# Designing a minibinder against a bacterial MazG domain protein

The surface our binder covers is mostly helical. One target helix offers a long strip of mixed polar and hydrophobic side chains, and a neighbouring patch, made of two helical segments and the loop between them, extends the site. The target is a bacterial protein containing the putative catalytic core domain of the NTP pyrophosphohydrolase MazG.

Target sequence: MNCIHGNPEDKCQKCEAAREHNRTRLKTDFISAFNYLAIAINQTATEKGWCKGDRNEGESIALMHSELSEALEALRNGNPPDNHIPEFTNVEAEYADVIIRIMHMASAKGYRIAEALLAKIEYNKTRSHMHGGKKF

Starting binder, 75 residues: MLPTRATLDAVDEKYDRVYGDDPEYELLLLDSFVSLMERLIAGDPDASPAEKREAAEALREARERALRRIRRRAR

The two are predicted to dock like this:
């Protein structure tokens, strides 16, 4: 079966270039969406007078631990629907709160968190593929 | 959620600060960001046509400002 360019589907340079473009676009779209939301989160916090430049990173990390402790408590209590977003469970809401805190800090500090996430995902494929690690 | 001029300005400032030393990469991200914002504007179920036109104009202006900045840094 031939592709739209008239070549066998697995032997088309134009189709392979399009697939590589799409893989790159997926990554850059994720980075762009992450950055946009992280900046929007920071703007909302600023507009509402919440946390600003006074907040140090150690305090932010401590608050992330508090959110994770709430997630653990939710598991102990049967993981009920969240009070504010009840289409989701308490655990889902607490994990979202941690992610929001990370995104806010990424915007505030200029961290490339989205890129680092993608790089770690790719690195972990290599470790598993190599089979040489001690991880099963 | 339509992009506002304030948000687009903040994106430009962050991109300059974080990516400004790599103009080739920043151009790739700018193209991706603009494409994403165009889809977000077009697909907004609640925005009026007038609100969509205003957001699209703000995006166009933000893109042009970013391109001028990136080209200066690429020199």

The binder meets this surface with its N-terminal loop and first two helices. Each variant carries one mutation and is compared with the working design, the best so far. All structures and binding effects here are computed, not measured.

## M to L at position 37

M37, on the binder's second helix, packs against the target's Y36. The binder with L here is predicted to match the working design. L makes the same contact, suggesting that either hydrophobic side chain serves against this ring. We keep M.

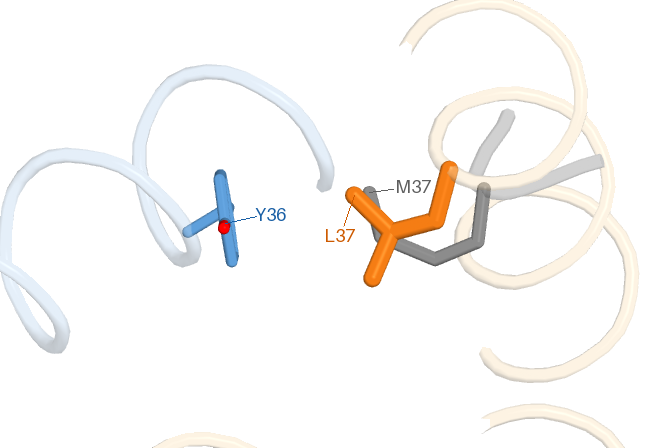
M to L at position 37 beside the target's Y36, with the old side chain gray, the new one orange and the target blue. Throughout, dashed lines are the polar contacts of just the one model drawn; the discussion ignores those that don't recur across predictions.

## Y to W at position 19

Y19, on the binder's first helix, hydrogen bonds to the target's N35 and E115 and packs against R112 and E115. The W variant is modelled to engage the target far less strongly than the working design. It has no reliable placement on the target. W is bulkier and lacks the hydroxyl, so it probably cannot reproduce those bonds. Y stays.

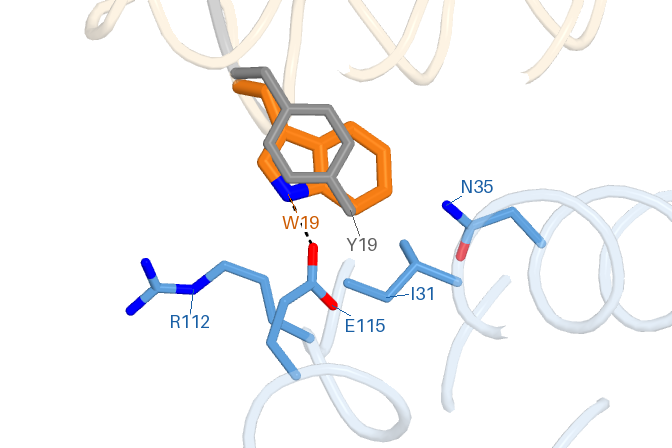
Y to W at position 19, with the target's I31, N35, R112 and E115.

## S to L at position 32

The binder's S32, on the second helix, rests against the target's T28 and hydrogen bonds to the T28 and D29 backbone and to D29 and S32. With L, predicted binding falls sharply, and we keep S. The modelled complex becomes uncertain, plausibly because a large nonpolar side chain crowds a tight polar spot while supplying no hydroxyl.

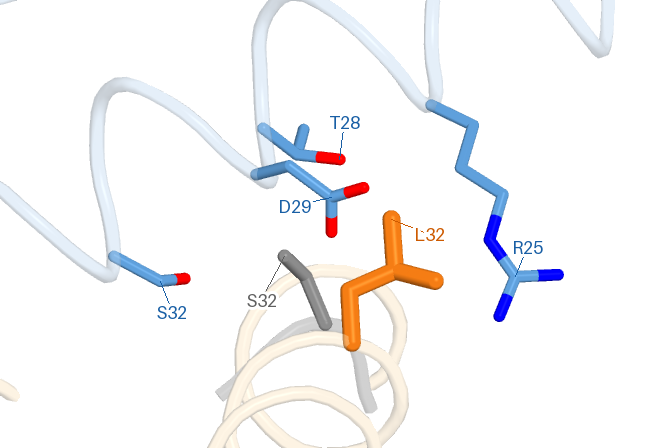
S to L at position 32, with the target's R25, T28, D29 and S32.

## D to R at position 31

D31, also on the binder's second helix, forms a salt bridge with the target's R25. Carrying R, the binder is expected to bind about as well as the working design, which stands. R finds no lasting partner on the target. Since reversing the charge costs so little, the bridge probably contributes little.

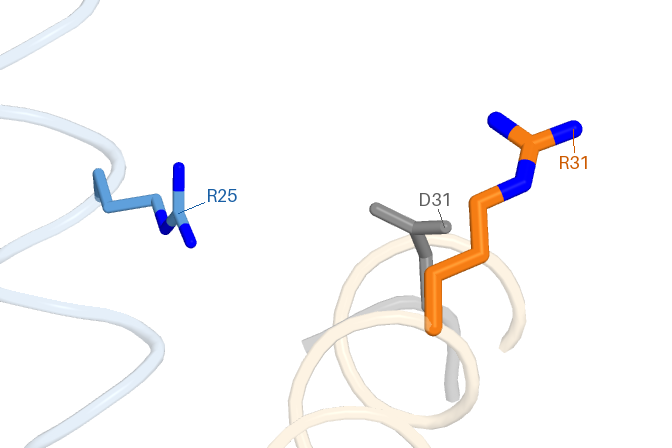
D to R at position 31, with the target's R25.

## L to F at position 29

The binder's L29 packs against the target's T28 and I31 from the second helix. With F, the binder appears in the model to bind far less tightly, so L remains. No dependable pose emerges. Both residues are hydrophobic, which points to shape: a rigid ring may not fit where the branched chain does.

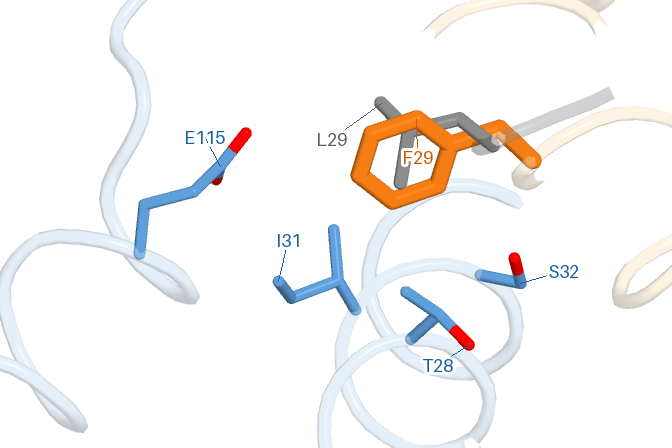
L to F at position 29, with the target's T28, I31, S32 and E115.

## Y to K at position 19

We return to the binder's Y19 and its contacts with the target's N35, R112 and E115. The binder with K is predicted to underperform the working design and is set aside. Its position on the target is unresolved. K could in principle pair with E115, but both replacements suggest that this site needs the ring and hydroxyl of Y together.

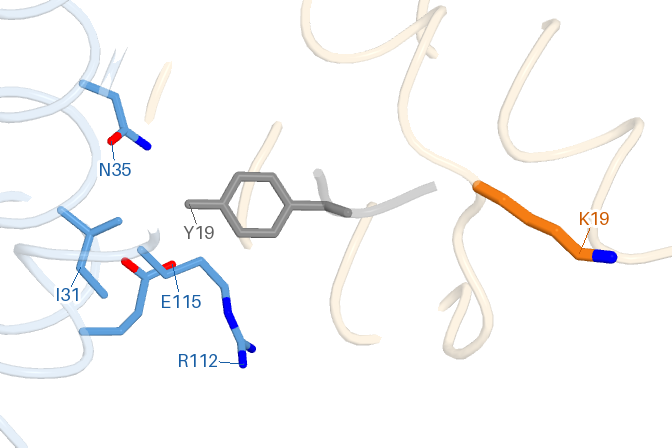
Y to K at position 19, laid onto the earlier design's pose, with the target's I31, N35, R112 and E115.

## L to R at position 36

L36, on the binder's second helix, packs against the target's S32 and A33. The R variant is computed to engage the target far less strongly, and L stays. The model cannot place this binder with confidence. A long, charged side chain is probably hard to accommodate so close to the target helix.

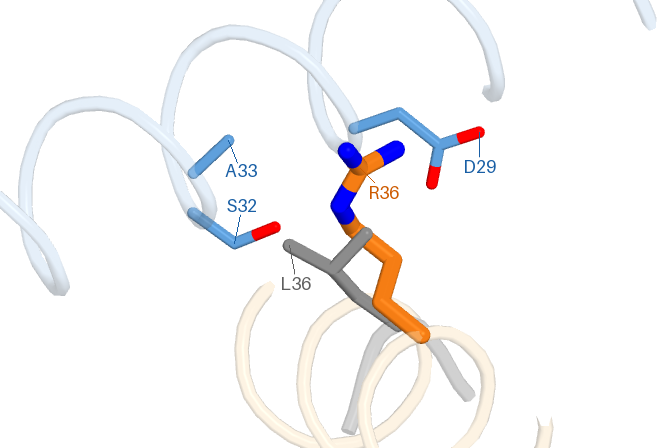
L to R at position 36, with the target's D29, S32 and A33.

## S to N at position 35

The binder's S35, on the second helix, only grazes the target's R25. With N, predicted binding is essentially flat. N makes no persistent contact with the target, so this edge position seems to have little at stake. We keep S.

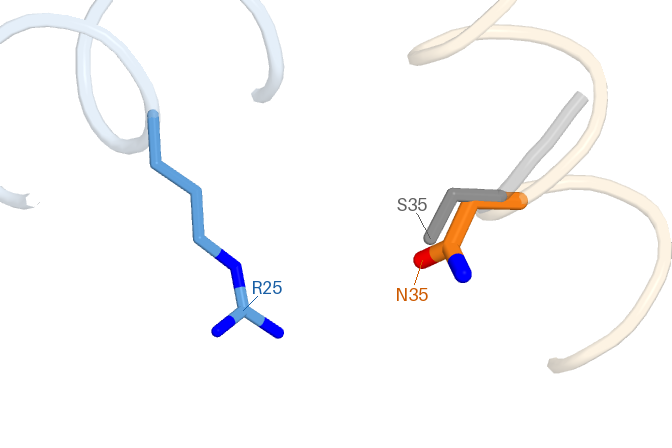
S to N at position 35, with the target's R25.

## P to E at position 3

P3, in the binder's N-terminal loop, lies against the target's Y36. Carrying E, the binder is expected to bind more weakly, so P is retained. E has no stable target contact, and the binder's S32 also loses its hydrogen bond to the target's D29 backbone. Proline stacks well on aromatic rings and stiffens loops, and either property may matter here.

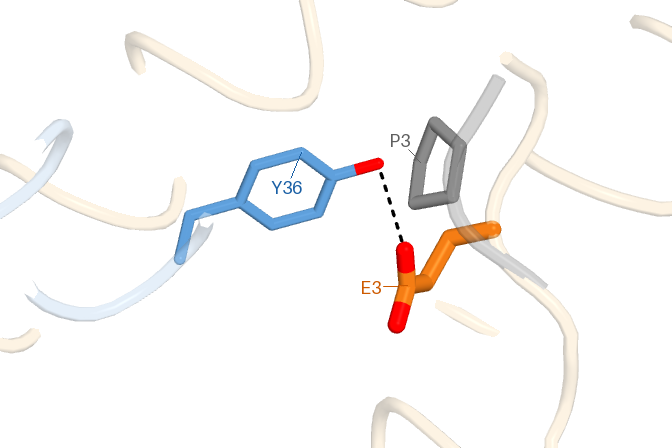
P to E at position 3, with the target's Y36.

## L to H at position 36

Consider again the binder's L36, against the target's S32 and A33. With H, the binder appears in the model to bind less tightly, and we keep L. The pose is again uncertain. Like R, H is polar and needs room, and this close contact probably accommodates its ring poorly.

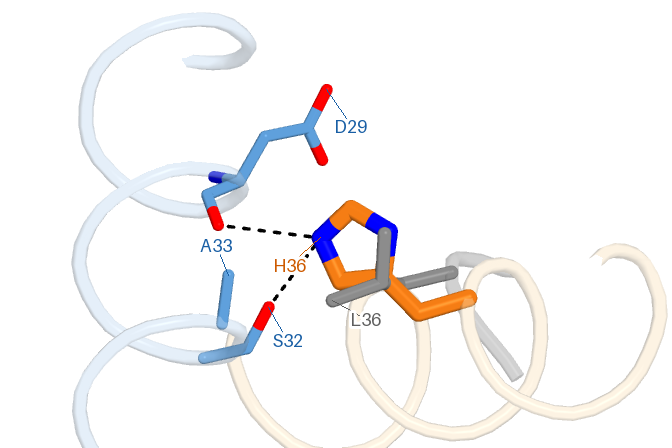
L to H at position 36, with the target's D29, S32 and A33.

## D to E at position 31

This mutation lengthens the binder's D31, the salt bridge partner of the target's R25, while preserving its charge. The binder with E is predicted to match the working design, so D stays. E holds no steady contact with the target. Both replacements lose the bridge without evident cost, which suggests it is dispensable.

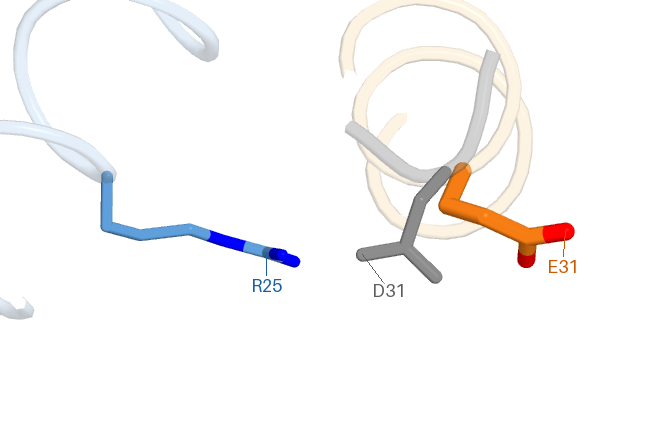
D to E at position 31, with the target's R25.

## A to E at position 6

A6, on the binder's first helix, hydrogen bonds through its backbone to the target's Q43. The E variant is modelled to engage the target about as strongly as the working design. The bond survives, presumably because a backbone contact depends little on the side chain. We keep A.

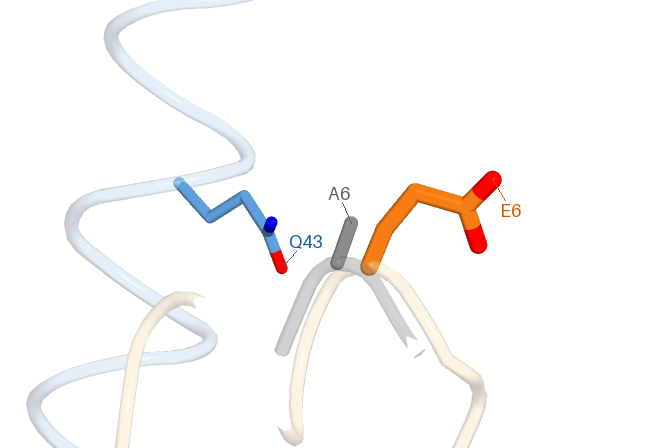
A to E at position 6, with the target's Q43.

## L to V at position 36

The binder's L36, packed against the target's S32 and A33, now becomes a shorter residue. Predicted binding goes up, and this variant becomes the working design. V packs against the target's D29 instead, and the binder's K14 gains contact with the target's S107. Taken with R and H, this suggests that a compact nonpolar side chain lets the binder settle more closely.

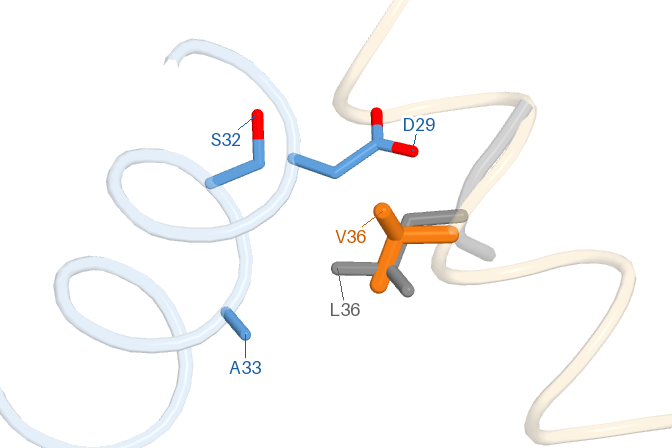
L to V at position 36, with the target's D29, S32 and A33.

## Y to R at position 15

Y15, on the binder's first helix, both packs against and hydrogen bonds to the target's N35. Carrying R, the binder is expected to bind far more weakly than the working design, so Y stays. R forms no steady target contact. The binder's V11 picks up the target's Y36, but its K14 loses S107. A flexible, charged chain probably cannot replace the flat ring and hydroxyl presented to N35.

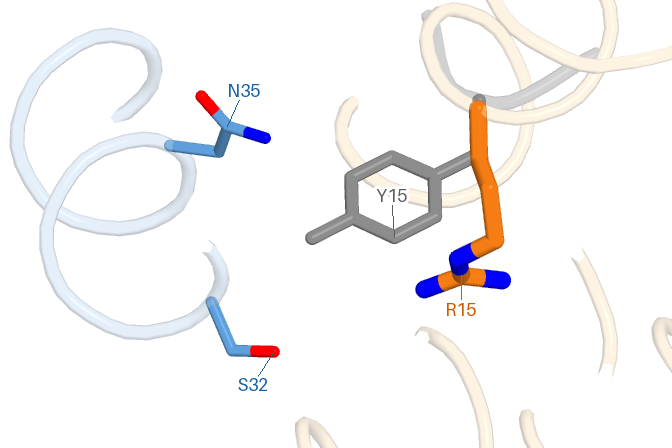
Y to R at position 15, with the target's S32 and N35.

## K to Q at position 14

In the working design, K14 on the first helix packs against the target's I39 and S107 and hydrogen bonds to its A106 backbone. With Q, the binder appears in the model to bind more tightly, and we carry Q forward alongside V36. Q keeps the packing and hydrogen bonds to S107 instead, while the binder's D31 gains a backbone hydrogen bond to the target's R25. A shorter, neutral amide may be easier to bury here than a charged amine.

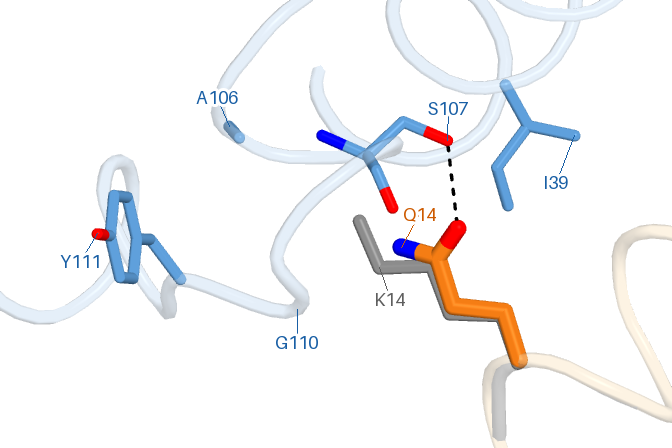
K to Q at position 14, with the target's I39, A106, S107, G110 and Y111.

## M to L at position 37, again

With Q14 and V36 in place, the binder's M37 still packs against the target's Y36. The binder with L is predicted to match the working design, and M remains. L again preserves the contact, so the tolerance seems to hold even with a new neighbour at position 36.

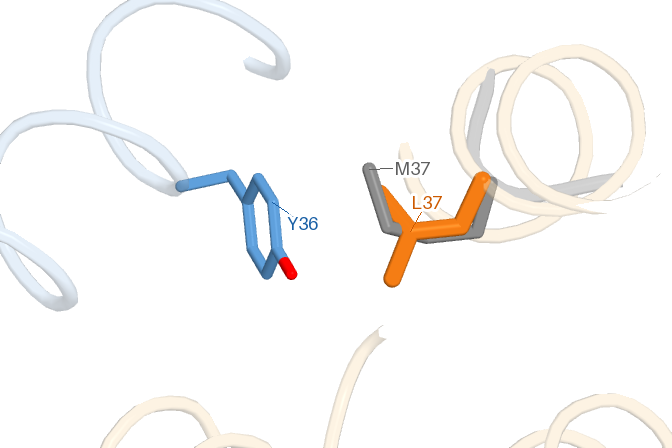
M to L at position 37, with the target's Y36.

## S to T at position 32

This mutation adds a methyl group to the binder's S32, which hydrogen bonds to the target's T28, D29 and S32. The T variant is computed to engage the target less strongly, so S stays. T packs against the target's R25 and T28 and keeps the bonds to the T28 backbone and S32, but loses those to D29. The binder's M1 also loses contact with the target's L37, and the backbone bond from D31 to the target's R25 disappears. As with L, extra bulk probably disturbs a closely fitted polar network.

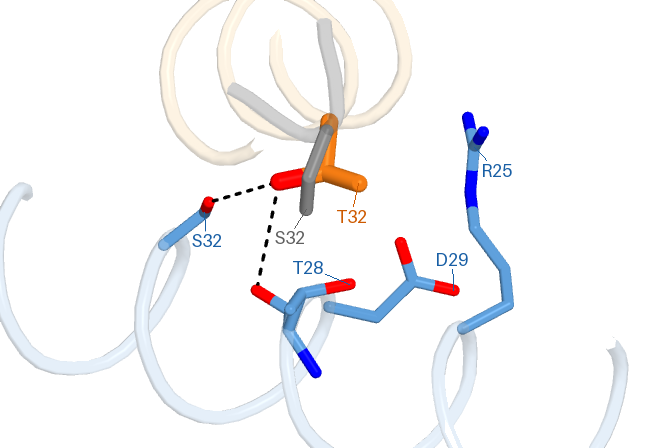
S to T at position 32, with the target's R25, T28, D29 and S32.

## The final design

The best design carries L to V at position 36 and K to Q at position 14. It is predicted to bind far better than the starting binder, with a confidently modelled interface.

Final sequence: MLPTRATLDAVDEQYDRVYGDDPEYELLLLDSFVSVMERLIAGDPDASPAEKREAAEALREARERALRRIRRRAR

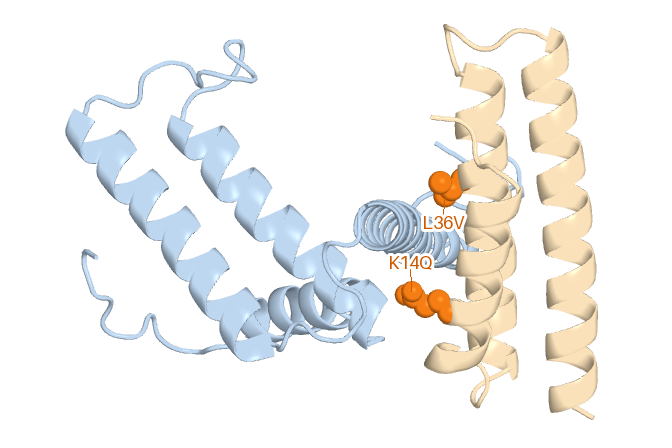
The final complex, with the target pale blue, the binder pale orange and the side chains that differ from the start as orange spheres.

## What this target wants from a binder

On the binder's first helix, the predictions favor Y at positions 15 and 19, with both hydrogen bonding to the target's N35 and Y19 also reaching R112 and E115. At position 14 they favor neutral Q beside the target's I39 and S107.

On the second helix, they favor close fit: L at position 29 against the target's T28 and I31, small S at position 32 for the hydrogen bond network, and compact, nonpolar V at position 36. The target's Y36 is suited by P at binder position 3 and either M or L at position 37. Binder positions 6, 31 and 35 tolerate the mutations tried.

The predictions argue against added bulk at binder positions 19, 29, 32 and 36, and against charged replacements for P3, Y15, Y19 or the hydrophobic residue at position 36.